# Minibinder substitutions against an AbrB family transcriptional regulator

The target is a bacterial AbrB family transcriptional regulator.

Target sequence: MPFKIEELVSGKENGQEVNVDGFSLPVSALKKLMQDGYINLQVYKDNKTFSLWGKNCTACFTEKQIRERA

Starting binder: ENAGERLLKGVKKDSEKILGKELSNEEFHKAFGEAMEAIEKDPNSEAYKIFQKMVEEGDDAISDKELKIMMKDFAKETVKTIKANQ

Co-folded model of the target and the binder:
Amino acid sequence: MPFKIEELVSGKENGQEVNVDGFSLPVSALKKLMQDGYINLQVYKDNKTFSLWGKNCTACFTEKQIRERA
Amino acid sequence: ENAGERLLKGVKKDSEKILGKELSNEEFHKAFGEAMEAIEKDPNSEAYKIFQKMVEEGDDAISDKELKIMMKDFAKETVKTIKANQ
Repeated sequence: MPFKIEELVSGKENGQEVNVDGFSLPVSALKKLMQDGYINLQVYKDNKTFSLWGKNCTACFTEKQIRERA
Repeated sequence: ENAGERLLKGVKKDSEKILGKELSNEEFHKAFGEAMEAIEKDPNSEAYKIFQKMVEEGDDAISDKELKIMMKDFAKETVKTIKANQ
């Protein structure tokens, strides 16, 4: 079930991380992904990958690729 | 754009071409998630081996040819999943 990125970062500061289905992800990275139009995040635990999408964007990222956005 | 962005854009476009209609990202990601579960059960899938290489070694390890192999095969499985759910 996908998470809403806005809800994950709500009330959080850029120096913090949030737990997403067992993975720790930087708030700053998630906020930058929102600026690029991403709304939803789905975790694939077996592959340790994340599907992210919004109305006009779609991607499959590793945790490293998400952290590179921070 | 990194390889993960190019991959999913290409899989979506290839899926839409096969189906003859556009997909919302919500429809696409629902079907793609199920298709990936099927793909990872095939130990001989060249597309899945390339995907694991991308995950383990990063974007720079993936050639344009390898990226297109993933797009084609993942789109085929995504379409199969969409048709099974109709």

All structures and effects on binding described here are computed predictions, not laboratory measurements.

## Round 1: V55L

Binder V55, in helix 3, rests against target T49 and T62. V55L is flagged for a predicted loss of affinity. The model cannot place this variant reliably, so its contacts are unknown, though leucine may be too long for the space. The starting design remains the baseline.

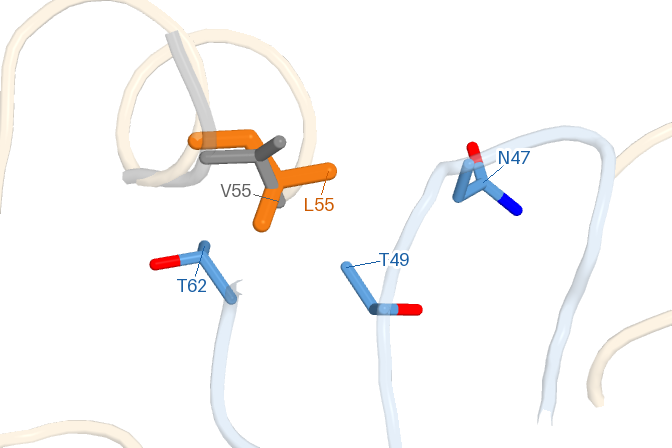
V55L beside target N47, T49 and T62, with the old side chain in gray, the new one in orange and target residues in blue. Only one of the repeated predictions is pictured each time, with dashes for its possible hydrogen bonds; a bond that most other predictions lack is treated as absent in the text.

## Round 2: N25D

Binder N25, in helix 2, touches target W53 and hydrogen-bonds to the backbone of G54, K55 and C57. For the N25D variant, we'd expect binding to be far weaker than the baseline's. No dependable bound arrangement emerges. Aspartate lacks asparagine's side-chain hydrogen-bond donor, which probably makes it a poor partner for backbone carbonyls. N25 stays.

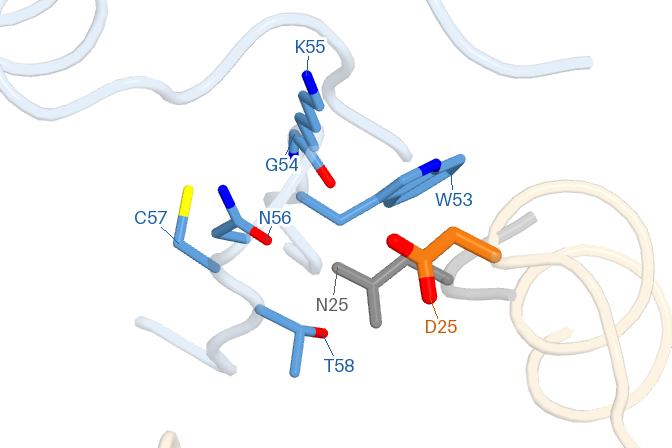
N25D with the target stretch from W53 to T58.

## Round 3: V55W

This substitution puts a large aromatic ring where binder V55 meets target T49 and T62. Predicted binding is diminished by it. The tryptophan contacts target K48 and T62 but not T49. Binder F51 also loses target N47, while binder H29 gains a hydrogen bond to target S51. The bulk seems to disturb the seating of helix 3, and V55 stays.

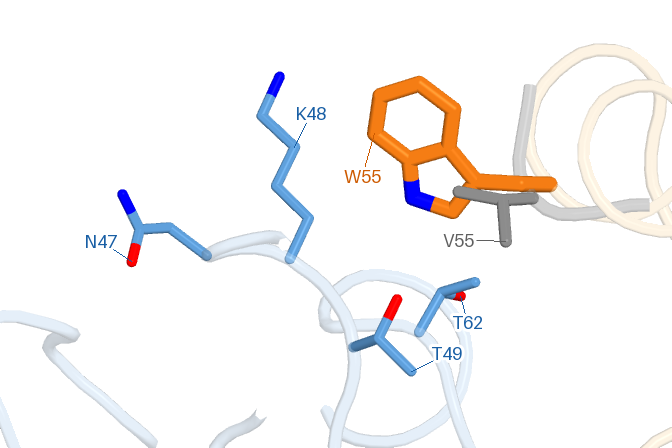
V55W with target N47, K48, T49 and T62.

## Round 4: G33D

Binder G33, in helix 2, only grazes target Y44. For the G33D variant, the modelled interface binds better. The aspartate lies against target Q42 and Y44 and hydrogen-bonds to the tyrosine, and binder H29 gains a hydrogen bond to target S51. Filling an empty spot with a hydrogen-bond acceptor likely helps, and replacing glycine may also steady the helix. G33D joins the baseline.

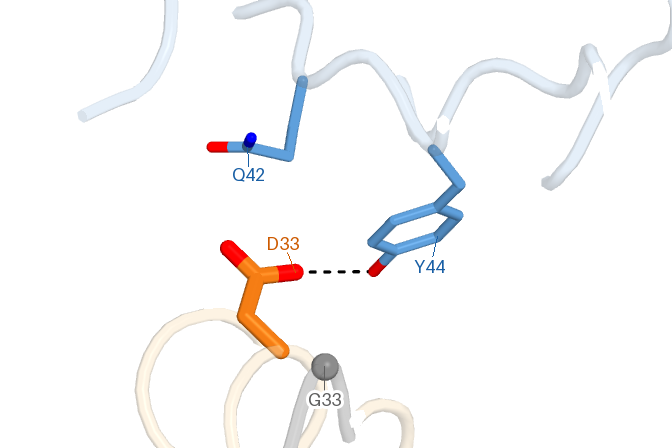
G33D with target Q42 and Y44.

## Round 5: E40Q

Binder E40, in helix 2, hydrogen-bonds to target N47 and sits near target D46, which is also negative. After E40Q, the predicted affinity is higher. Glutamine keeps the bond to N47 without the charge, so relief of repulsion is the likely reason. The bond between binder H29 and target S51 disappears. E40Q is carried forward with G33D.

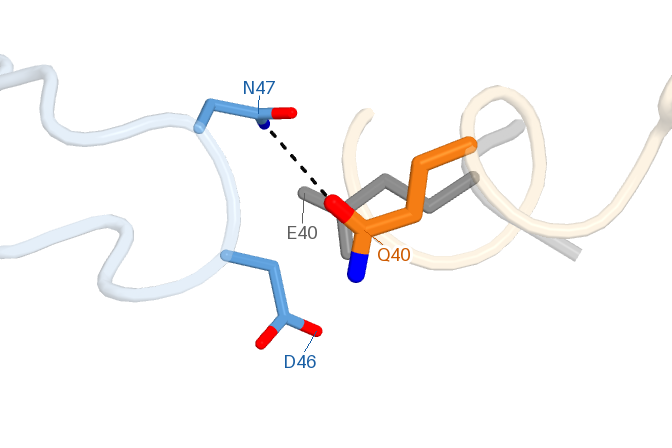
E40Q with target D46 and N47.

## Round 6: E26Y

In the baseline, binder E26 in helix 2 makes only glancing contact with target N40 and W53. The prediction flags E26Y for an affinity loss. The tyrosine merely brushes W53. Binder H29 regains its bond to target S51, but binder M36 comes off target Y44. The ring may unsettle helix 2 without adding useful packing, and E26 is kept.

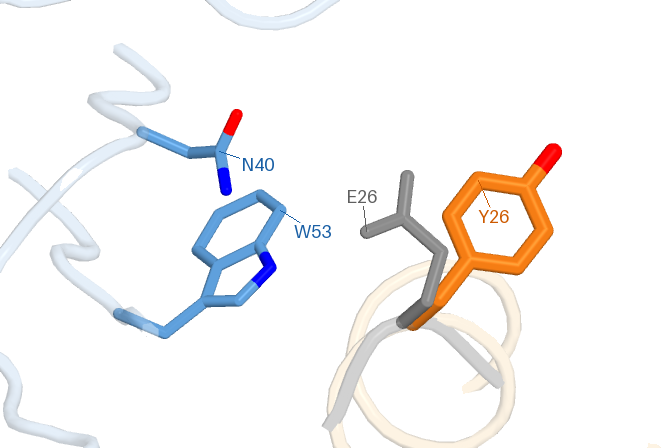
E26Y with target N40 and W53.

## Round 7: H29F

Binder H29, in helix 2, nestles against target W53 and T58 and hydrogen-bonds to T58. We'd expect the H29F variant to bind much more weakly than the baseline. Its placement is too uncertain for contacts to be read. Phenylalanine keeps a ring but has no polar atoms, which suggests that histidine's hydrogen bonding or compact shape matters. H29 stays.

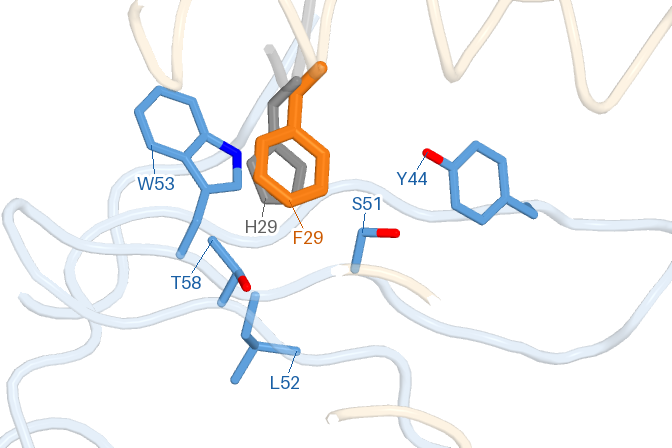
H29F with target Y44, S51, L52, W53 and T58.

## Round 8: M36I

Binder M36, in helix 2, leans on target Y44. Computed binding is greatly diminished by M36I. Isoleucine still touches Y44, but binder F32 no longer does. A rigid, branched side chain may fit the tyrosine less well than flexible methionine, although the contacts do not explain so large a drop. M36 is retained.

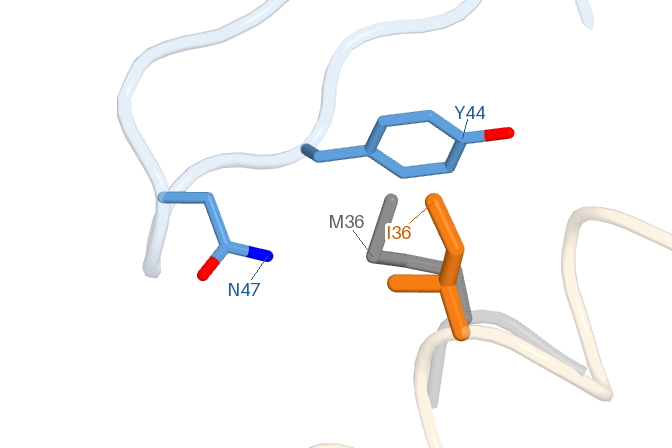
M36I with target Y44 and N47.

## Round 9: L8G

Binder L8, in helix 1, covers the target strand at T58, A59 and C60. For the L8G variant, the interface is predicted to bind far worse. Glycine hardly reaches those residues, and contacts shift elsewhere, including loss of the bond from binder N25 to the target K55 backbone. Removing leucine probably leaves a hydrophobic gap and loosens the helix. L8 stays.

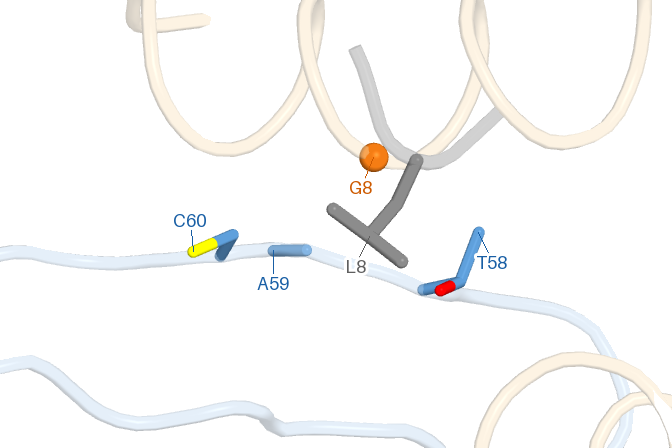
L8G with target T58, A59 and C60.

## Round 10: V55Q

Binder V55, next to target T49 and T62, becomes a longer, polar residue. In summary, V55Q is a predicted setback. Glutamine touches target N47 and T62 and hydrogen-bonds to the N47 backbone, but gives up T49. Taken with leucine and tryptophan, this suggests that compact valine suits the site better than longer side chains. The baseline is unchanged.

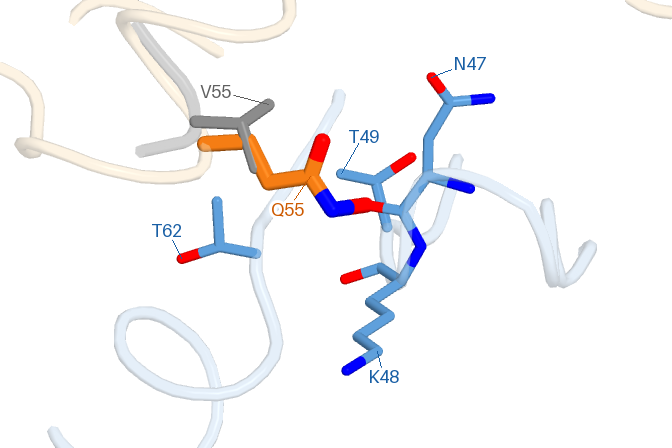
V55Q with target N47, K48, T49 and T62.

## Round 11: E37K

Binder E37, in helix 2, has no consistent contact with the target. After E37K, the computed affinity is about the same. Lysine finds no partner either, which likely explains why the charge reversal is tolerated. Binder F32 loses target Y44 here too, so that contact alone seems not to be decisive. E37K is not adopted.

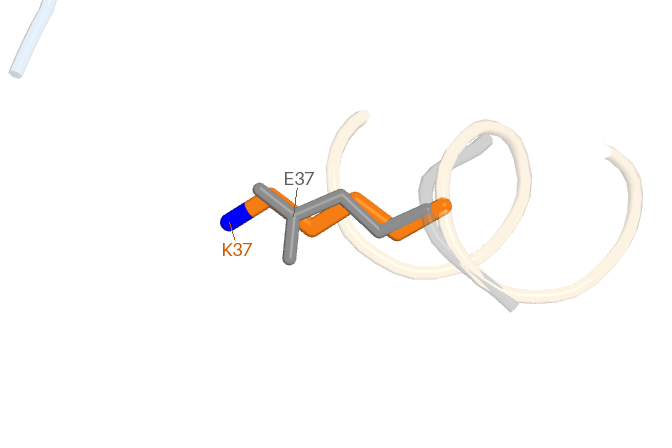
E37K, with no target residue near enough to be drawn.

## Round 12: F28W

Binder F28, in helix 2, just reaches target T58. F28W is flagged for a loss of predicted affinity. Tryptophan makes fuller contact with T58, but binder F32 separates from target Y44, and binder F51 from target T49. The larger ring may gain its local contact at the expense of the wider fit. F28 stays.

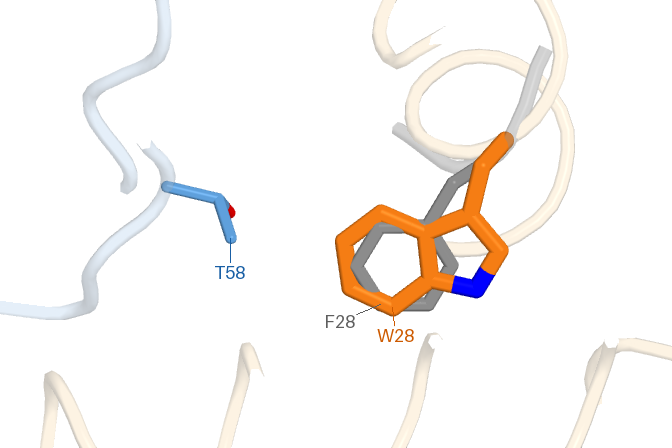
F28W with target T58.

## Round 13: Q40H

Binder Q40 hydrogen-bonds to target N47. For Q40H, we'd expect weaker binding than the baseline's. Histidine rests against target D46 and loses the bond to N47. Alongside the glutamate result, this implies that the position needs to reach N47 without bringing a negative charge. Q40 is kept.

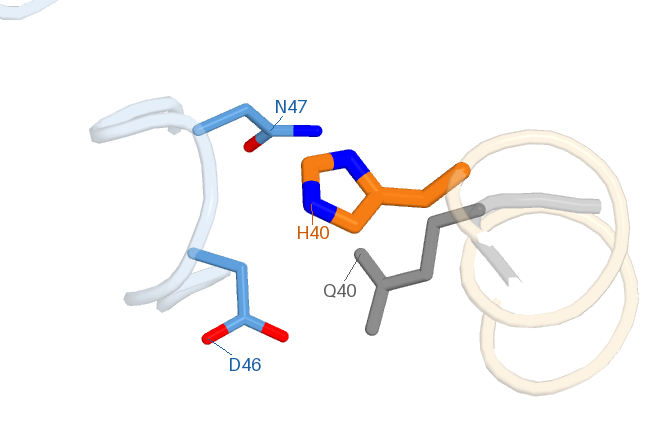
Q40H with target D46 and N47.

## Round 14: F51I

Binder F51, in helix 3, contacts target N47, T49 and C60. Predicted binding is greatly enhanced by F51I. Isoleucine keeps only the N47 contact, while binder M54 now meets target T62 and binder D59 settles against target Q65, near the like-charged E68. Binder N25 loses its packing with target W53, as does binder V55 with target T49.

The smaller side chain may let helix 3 seat more comfortably, but the contacts alone do not account for the size of the gain. F51I enters the baseline.

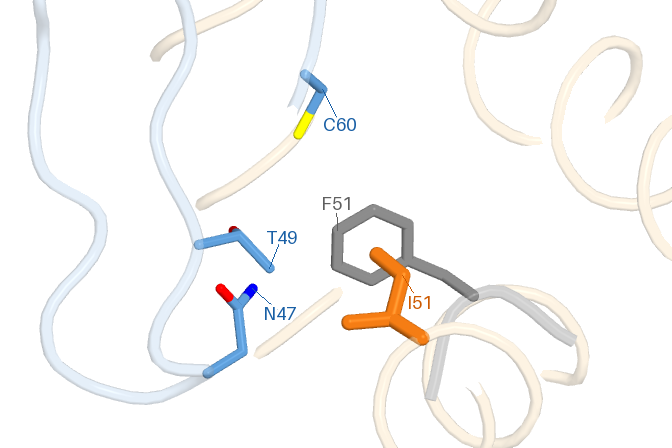
F51I with target N47, T49 and C60.

## Round 15: H29Y

Binder H29 still lies against target W53 and T58, with its hydrogen bond to T58. With H29Y, the modelled interface binds much worse. Tyrosine contacts target Q42, S51 and W53 and hydrogen-bonds to Q42, leaving T58 behind. Binder Q40 and Q52 gain hydrogen bonds to target N47, while binder F32 loses target Y44. As with phenylalanine, the likely problem is a larger ring that cannot reproduce histidine's fit at T58. H29 stays.

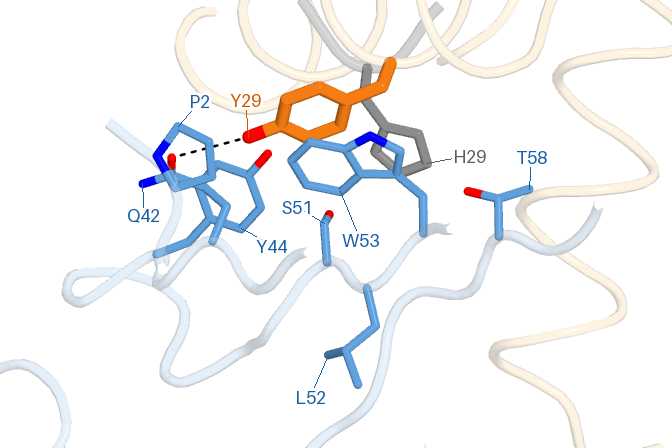
H29Y with target residues including Q42, Y44, S51, W53 and T58.

## Round 16: N2D

Binder N2, in the N-terminal loop, touches target F61. In summary, N2D is predicted to be a roughly neutral change. Aspartate keeps that contact and adds a salt bridge to target R69, while binder D59 loses its hydrogen bond to target Q65. These changes may cancel, or a salt bridge on a flexible end may be worth little. N2D is not carried forward.

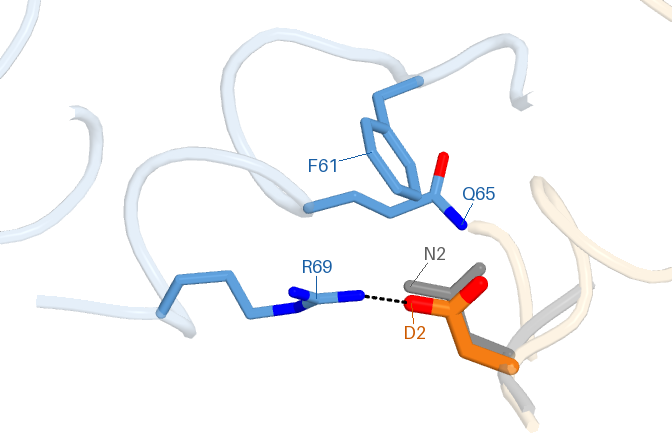
N2D with target F61, Q65 and R69.

## Final design: G33D+E40Q+F51I

The best design is G33D+E40Q+F51I. It is predicted to bind far better than the starting binder, and its interface is modelled with confidence.

Final binder: ENAGERLLKGVKKDSEKILGKELSNEEFHKAFDEAMEAIQKDPNSEAYKIIQKMVEEGDDAISDKELKIMMKDFAKETVKTIKANQ

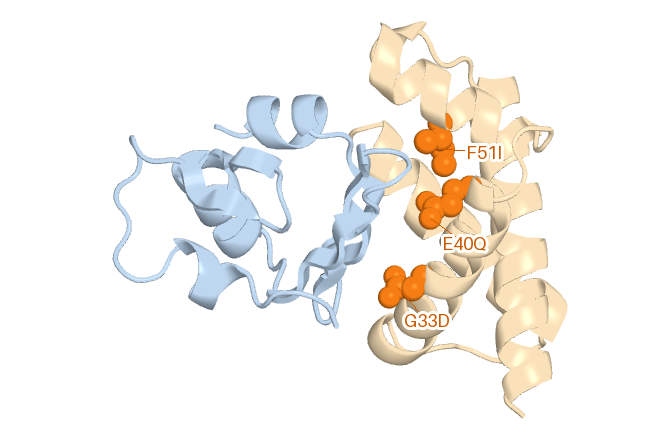
The whole final complex, with the target in pale blue, the binder in pale orange and the G33D+E40Q+F51I side chains as orange spheres.

## What the predictions favor

On binder helix 1, the predictions favor hydrophobic L8 over the target strand from T58 to C60. Nearby, binder G4 pairs with the target C60 backbone, and binder E5 engages target Y38 and R69, though neither position is varied here.

Binder helix 2 appears to need precisely matched polar groups: the N25 amide for the target backbone at G54, K55 and C57, the H29 imidazole for target T58, D33 for target Y44, and neutral Q40 for target N47. Flexible M36 is preferred to isoleucine against target Y44. Binder helix 3 does best with compact, branched hydrophobic residues, I51 and V55.

In the binder, the predictions argue against negative charge at 25 or 40, histidine at 40, glycine at 8, and bulkier side chains at 26, 28, 29 or 55. A new hydrogen bond or salt bridge does not guarantee better predicted binding, especially when an existing contact is given up for it.